The target is a YhbY family RNA-binding protein from Archaea.

Target sequence: MSSVPDRVLKQAKSREFHPSVRIGKSGLTDTVIEEVVNQLKSRELVKVKMNKGLFEREQRSEVWSYIANETKSTLVLQRGNIGVLWRS

Starting nanobody, numbered sequentially like the target: QVQLVESGGGSVQAGGSLRLSCAASGKIRSIKLFGWFRQAPGKEREGVAALSLVGGSTYYADSVKGRFTVSLDNAKNTVYLQMNSLKPEDTALYYCAAEEALRPNPLDESYVDYWGQGTQVTVSA

Predicted complex (target, then binder):
Amino acid sequence: MSSVPDRVLKQAKSREFHPSVRIGKSGLTDTVIEEVVNQLKSRELVKVKMNKGLFEREQRSEVWSYIANETKSTLVLQRGNIGVLWRS
Amino acid sequence: QVQLVESGGGSVQAGGSLRLSCAASGKIRSIKLFGWFRQAPGKEREGVAALSLVGGSTYYADSVKGRFTVSLDNAKNTVYLQMNSLKPEDTALYYCAAEEALRPNPLDESYVDYWGQGTQVTVSA
Repeated sequence: MSSVPDRVLKQAKSREFHPSVRIGKSGLTDTVIEEVVNQLKSRELVKVKMNKGLFEREQRSEVWSYIANETKSTLVLQRGNIGVLWRS
Repeated sequence: QVQLVESGGGSVQAGGSLRLSCAASGKIRSIKLFGWFRQAPGKEREGVAALSLVGGSTYYADSVKGRFTVSLDNAKNTVYLQMNSLKPEDTALYYCAAEEALRPNPLDESYVDYWGQGTQVTVSA
């Protein structure tokens, strides 16, 4: 398993990289998964934001891992309600 | 469309054990959470236990913590509720439930997308 390149980590942390997928009151659905998959077709990185207070800390970590697995991508950043997925 | 079929209900004396089963079929890939609910005569239906398919976390009502265990057999697509140290207060019609989204309140029936028909559990003193 190869490590995440420094350039990808720097892009994932950029203040100019804004969320393009949100998880709202409807929760984690297949629609969220499909949207991430669709965006990863044309982007190397996708940033997902959860509404504040939607999930407890443990749940958030499980949700990020699940999204990465289901979209066949790599979770390269996890910060509170923000996760960044990478198509390697 | 998801179908849920419960089994394993019955009568037992207080202190006894029962294991409920819920066979799931149909488009079950979309399911993010399985749950068990119960309704005693004259009372509102209440959440008992839930299992997240997202990360495997389990959730229990305070009244059953330490006595009930929810689990899943992936090979059989069957959800179980192991009920130990049963009390007369556990007497109810027990329903299997499934949700297509993971939401913050896993024991909230308002989010349930699919219900089973229910199986009766009766606990005598």

All structures and binding outcomes here are predictions, scored from modelled interfaces with no laboratory measurement.

The first mutant carries L102F and P104R in CDR3 of the starting design, the initial template. L102 forms a backbone-to-backbone hydrogen bond with target L28 and rests against target F55, while P104 contacts target L54. The mutant is superior by the score and becomes the template. F102 keeps those contacts and also reaches target Q59 and V63. R104 lies against target F55 and E56, forms a salt bridge with E56, and hydrogen bonds to the backbone of target G53 and, through its own backbone, to target Q59. Binder Y59 loses its hydrogen bond to that glutamine. Fuller hydrophobic packing and the new polar contacts may both contribute.

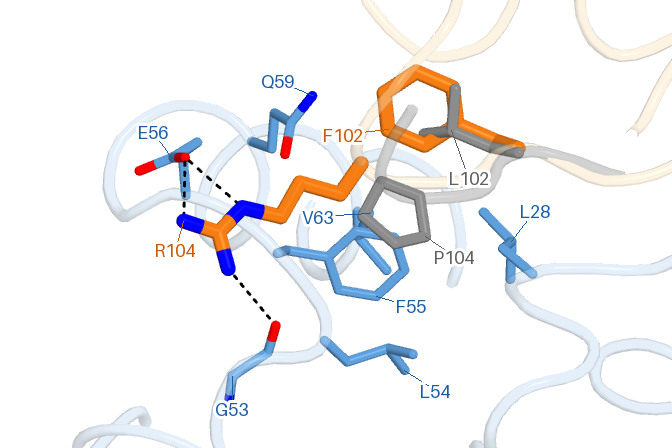
L102F and P104R with target L28, G53, L54, F55, E56, Q59 and V63; old side chains are gray, new ones orange and target residues blue. In every panel, a dashed line is a polar contact in that particular model; the description keeps to bonds found in a majority of the models.

The next mutant combines F34Y in CDR1 with E99Q and E109P in CDR3, at positions with no persistent target contact. By the score it is superior, and all three changes enter the template. The new residues also lack stable contacts, although binder Y59 regains its bond to target Q59. An indirect effect on loop shape or charge is possible, but no single change can be credited.

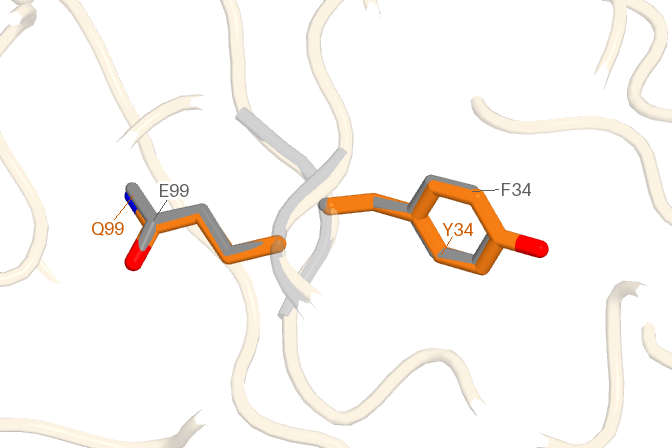
F34Y and E99Q, with no target residue near enough to show.

F102L and R104L replace the CDR3 residues that together contact target L28, G53, F55, E56, Q59 and V63. This pair is far inferior by the score and is discarded. L102 retains the bond to target L28 and contact with F55, but falls short of Q59 and V63. L104 still lies against target F55 and E56, without either of the arginine's hydrogen bonds. Reduced packing, lost polar bonds or both could account for the decline.

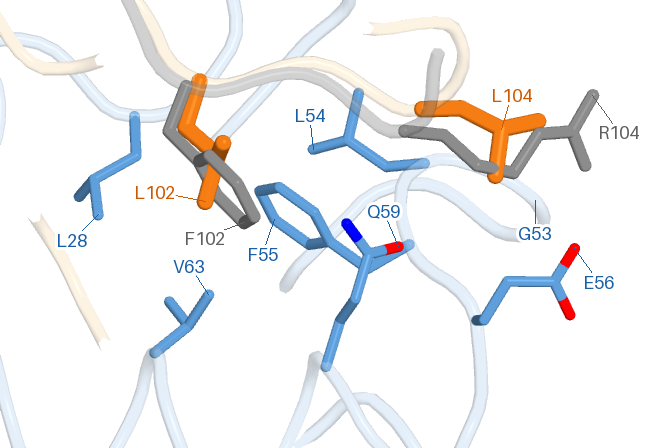
F102L and R104L with target L28, G53, L54, F55, E56, Q59 and V63.

V54H alters a CDR2 valine that nestles among target L28, E62, V63 and Y66. The score rates the mutant far inferior, so valine stays. The complex cannot be placed with confidence, leaving no new contacts to interpret. A ring is plausibly too bulky for this largely hydrophobic site.

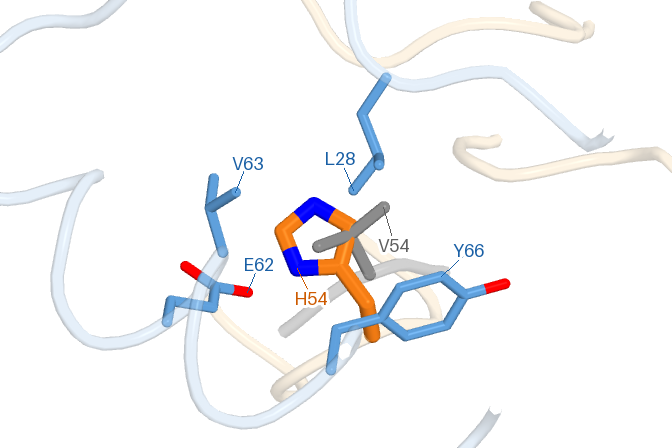
V54H with target L28, E62, V63 and Y66.

L53I changes the neighboring CDR2 residue, which only grazes target Y66. The result is inferior by the score, and the template keeps leucine. I53 makes the same marginal contact, so the contacts do not explain the difference.

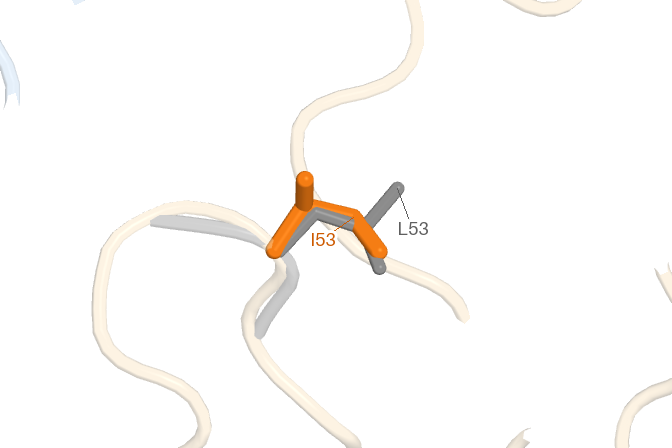
L53I, with no target residue close enough to draw.

S57N in CDR2 is paired with R104H in CDR3. S57 hydrogen bonds to target E62, and R104 engages target G53, F55, E56 and Q59. This mutant is inferior to the template by the score and is not retained. N57 preserves the bond to target E62, and binder R103 gains one to the backbone of target K25, but H104 keeps only the contact with target F55. The shorter, mostly uncharged histidine is the likelier cause, although neither change is tested alone.

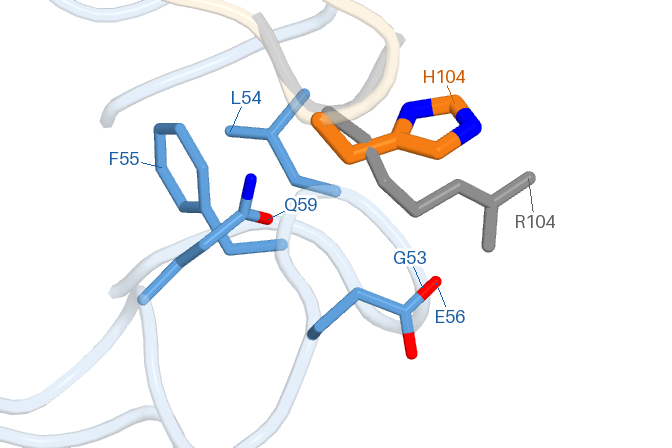
R104H with target G53, L54, F55, E56 and Q59.

L33V shortens a CDR1 side chain that has no lasting contact with the target. It proves superior by the score and is carried forward. V33 makes no stable contact either, and the interface offers no direct explanation. The change may influence how the adjacent binder K32 is presented.

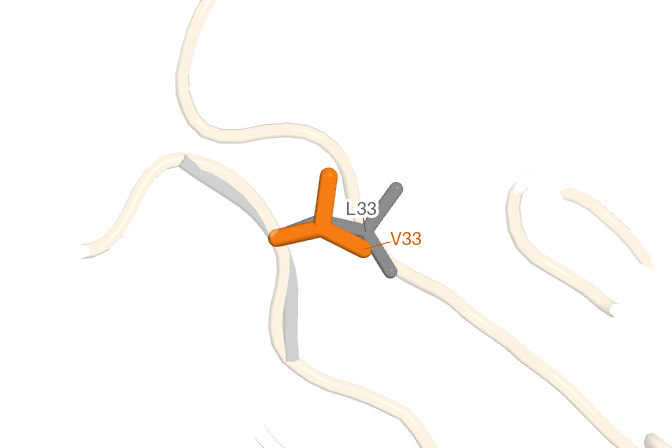
L33V, with no target residue within drawing range.

Another mutant joins G55L and Y59R in CDR2 with A101T in CDR3. Binder G55 lightly touches target E62, Y59 bonds to target Q59, and A101 skims target S26, L28 and T29. By the score the combination is far inferior, and it is dropped. T101 bonds to the backbone of target S26 and contacts G27 and T29, binder L55 meets target Q59, and R104 gains a backbone bond with target L54. However, binder R59 has no stable partner, V54 and S57 lose target E62, and F102 loses target Q59. The gains at the target's loops apparently fail to offset the losses along its helix.

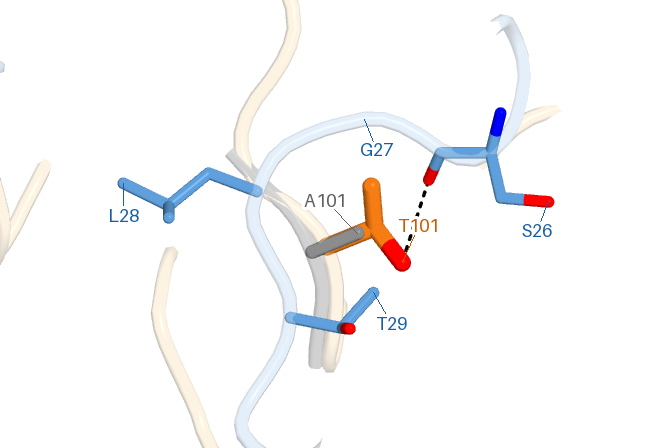
A101T with target S26, G27, L28 and T29.

S57K and Y59F in CDR2 accompany R103S in CDR3. The original residues hydrogen bond to target E62, Q59 and the K25 backbone, respectively, and R103 also rests on target S26. The mutant scores as far inferior, leaving the template unchanged. K57 contacts target E62 and forms a salt bridge with it, but binder F59 only brushes target Q59, and S103 merely skims target L54, F55 and Q59. Binder V54 also loses target E62, and R104 its bond to target Q59. A new salt bridge seems insufficient when the surrounding hydrogen bonds disappear.

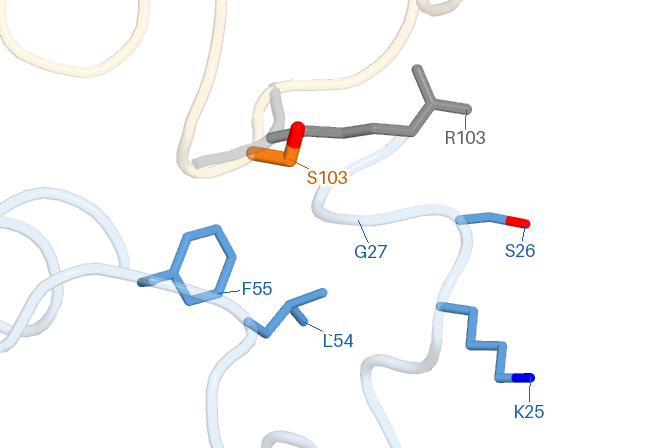
R103S with target K25, S26, G27, L54 and F55.

S30A in CDR1 is combined with L53F and G55R in CDR2. These binder positions make only glancing contact with target D30, Y66 and E62, respectively. The score places the mutant far below the template, and it is rejected. Binder A30 and F53 remain peripheral, while R55 lies against target E62 without a salt bridge, and V54 loses target L28. Added bulk on either side of the valine may shift it in its site.

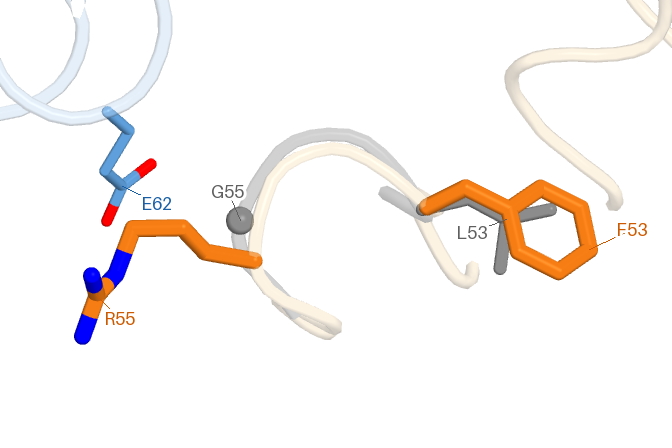
G55R and L53F with target E62.

K32N replaces the CDR1 lysine that forms a salt bridge with target D30 and lies along target Y66. This single change is far inferior by the score and is set aside. N32 hydrogen bonds to target Y66, but both original interactions are gone. The position probably needs lysine's charge for the aspartate and its long aliphatic stem for the aromatic ring.

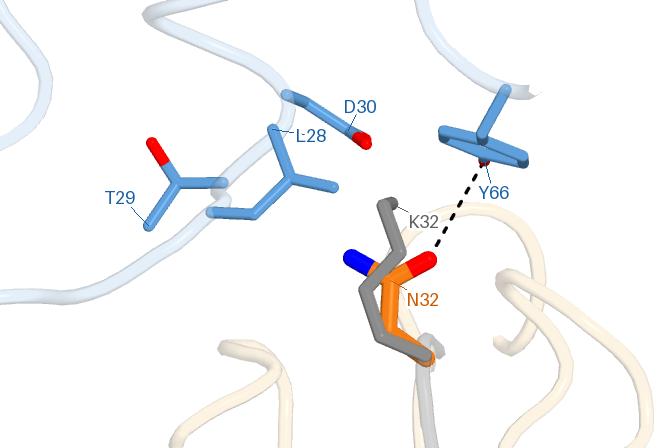
K32N with target L28, T29, D30 and Y66.

V54F puts an aromatic ring in place of the CDR2 valine surrounded by target L28, E62, V63 and Y66. The mutant is far inferior by the score, and valine is kept. Binder F54 contacts the same residues, so the contact pattern does not explain the decline. Together with V54H, the result suggests a size limit that applies to polar and nonpolar rings alike.

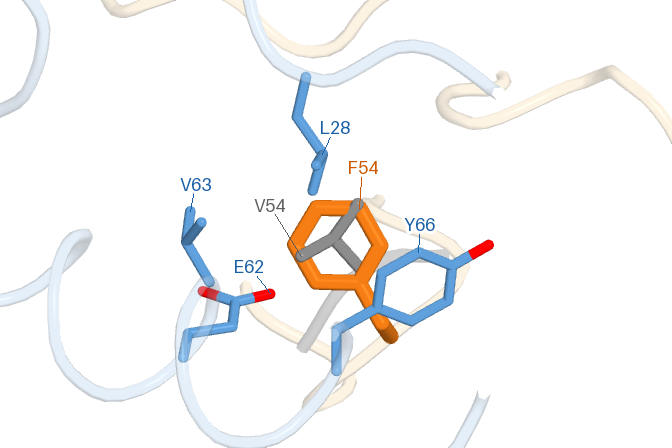
V54F with target L28, E62, V63 and Y66.

F102I changes the CDR3 phenylalanine that bonds to the backbone of target L28 and contacts target F55, Q59 and V63. By the score, isoleucine is far inferior and is not adopted. I102 keeps the backbone bond and packs against target L28 and F55, but misses Q59 and V63. Binder R103 gains a backbone bond to target Q59, while binder V54, Y59 and R104 lose target V63, Q59 and F55, respectively. The shorter, branched side chain seems to fill the site poorly and unsettle its neighbors.

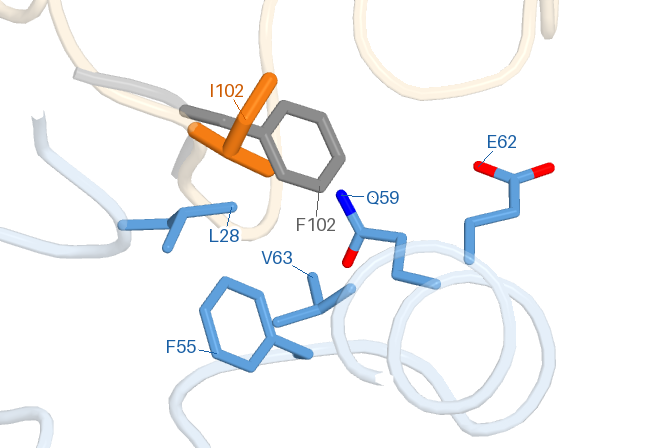
F102I with target L28, F55, Q59, E62 and V63.

A further mutant carries G55Y and Y59H in CDR2 and F102Y in CDR3. Binder G55 grazes target E62, Y59 bonds to target Q59, and F102 spans target L28, F55, Q59 and V63. The set is far inferior by the score and is discarded. Y102 preserves the phenylalanine's contacts, adding packing against target L28 and a hydrogen bond to Q59, and binder Y55 meets target E62. Binder H59 has no stable contact, however, V54 loses target V63, and S57 loses its bond to target E62. Disruption of CDR2 is a plausible cause, and the effect of F102Y alone remains unknown.

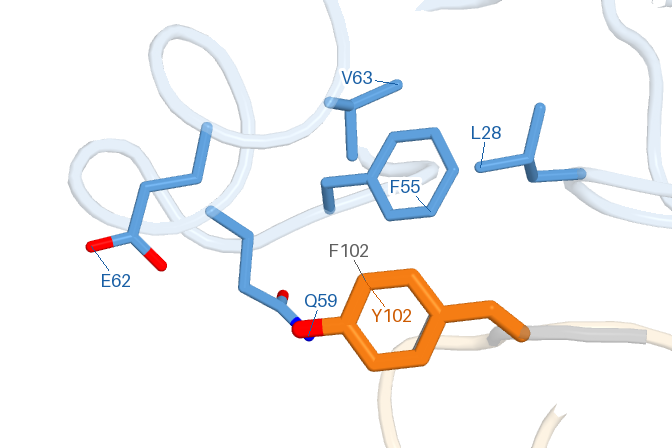
F102Y with target L28, F55, Q59, E62 and V63.

F102L and R104Q replace the CDR3 pair that shares target F55 and Q59, with R104 also reaching target G53 and E56. The score finds this mutant inferior, and the template stands. L102 again misses target Q59 and V63. Q104 loses target G53 and F55, but hydrogen bonds to E56 and keeps the backbone bond to Q59, which binder R103 now also reaches. The decline is milder than with F102L and R104L, suggesting that position 104 benefits from a polar side chain, although the two templates differ by L33V.

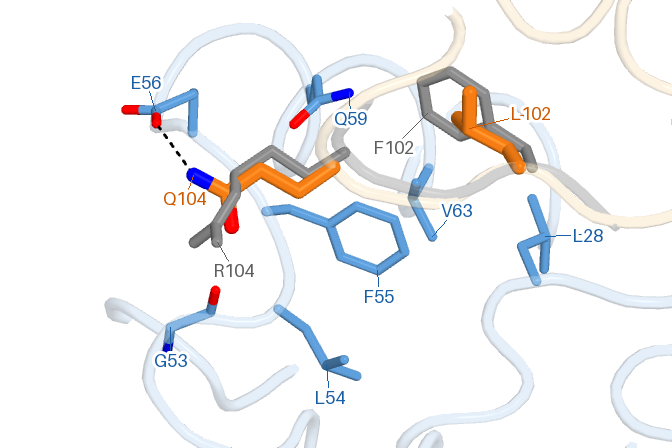
F102L and R104Q with target L28, G53, L54, F55, E56, Q59 and V63.

A101V enlarges the CDR3 alanine that lightly touches target S26, L28 and T29. The mutant is inferior by the score, so alanine remains. V101 packs against target G27, L28 and T29, and F102 gains packing with L28. These added contacts do not explain the result, though a branched side chain may crowd the nearby backbone pairing.

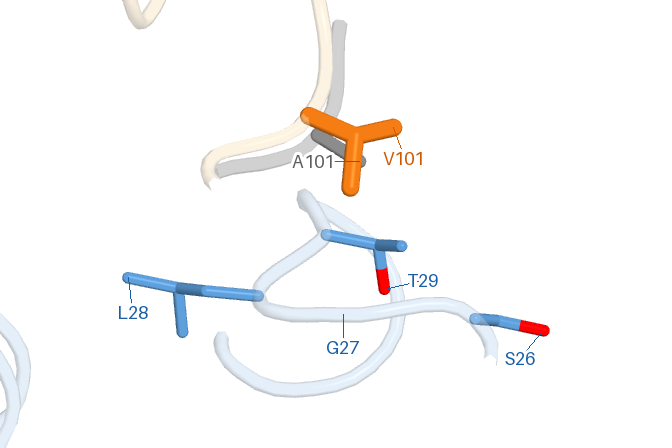
A101V with target S26, G27, L28 and T29.

F102W enlarges the CDR3 ring that sits against target F55, Q59 and V63, beside the backbone bond to L28. Tryptophan is far inferior by the score and is not kept. W102 retains these contacts and extends to target E62, but binder V54 loses target V63, and R104 loses target F55 and its bond to Q59. The larger ring probably displaces its neighbors. With F102I, this points to a site suited to the size and shape of phenylalanine.

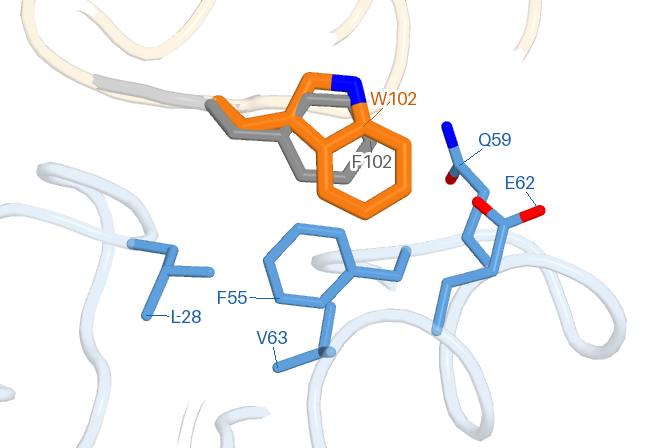
F102W with target L28, F55, Q59, E62 and V63.

S57T adds a methyl group to the CDR2 serine that hydrogen bonds to target E62. The mutant and template are about equivalent by the score, and serine is retained. T57 makes the same bond, suggesting that the hydroxyl is the useful feature and the methyl is tolerated.

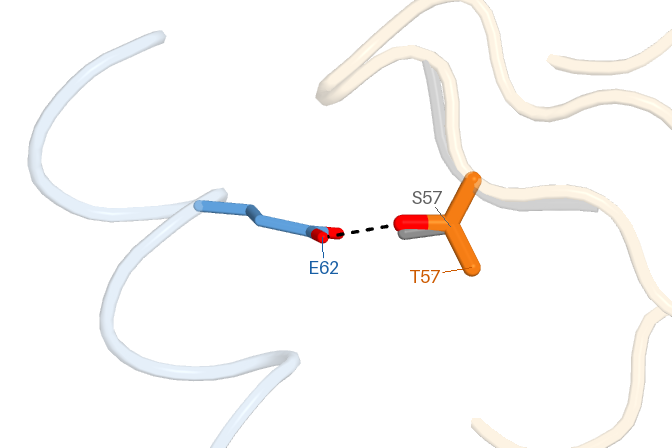
S57T with target E62.

The best design carries L33V, F34Y, E99Q, L102F, P104R and E109P. It is far superior to the starting design by the score, and its interface is predicted with confidence.

Final sequence: QVQLVESGGGSVQAGGSLRLSCAASGKIRSIKVYGWFRQAPGKEREGVAALSLVGGSTYYADSVKGRFTVSLDNAKNTVYLQMNSLKPEDTALYYCAAQEAFRRNPLDPSYVDYWGQGTQVTVSA

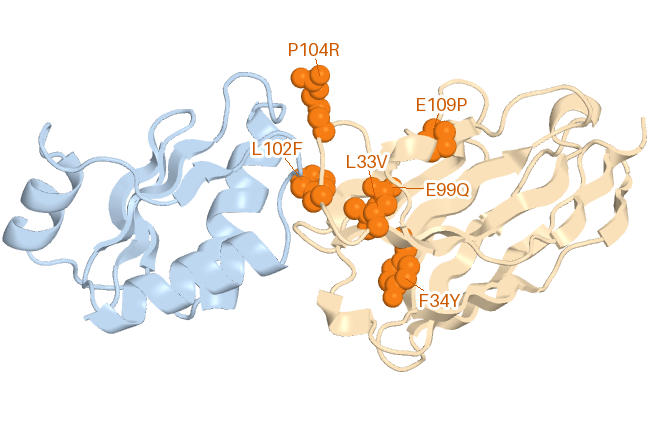
The final complex, with the target pale blue, the binder pale orange and side chains that differ from the start as orange spheres.

The predictions favor a closely fitted hydrophobic center. Binder position 54 prefers a compact valine among target L28, E62, V63 and Y66. Position 102 prefers phenylalanine, which pairs its backbone with target L28 and covers target F55, Q59 and V63.

Around this center, the models favor a lysine at binder position 32 for target D30 and Y66, and a small hydroxyl side chain at 57 for target E62. Arginine at 104 suits the target's G53 backbone and acidic E56. Binder Y59 and R103 supply hydrogen bonds to target Q59 and the K25 backbone, although neither is changed in isolation. Positions without stable contacts can also matter, as L33V shows.

The predictions disfavor rings at binder position 54, isoleucine or tryptophan at 102, asparagine at 32, isoleucine at 53 and valine at 101. Every mutant that replaces binder G55 with a large residue or removes R104 is also inferior, though each carries other changes. Additional contacts alone do not ensure better predicted binding, particularly when they come at the expense of existing ones along the target helix from Q59 to Y66.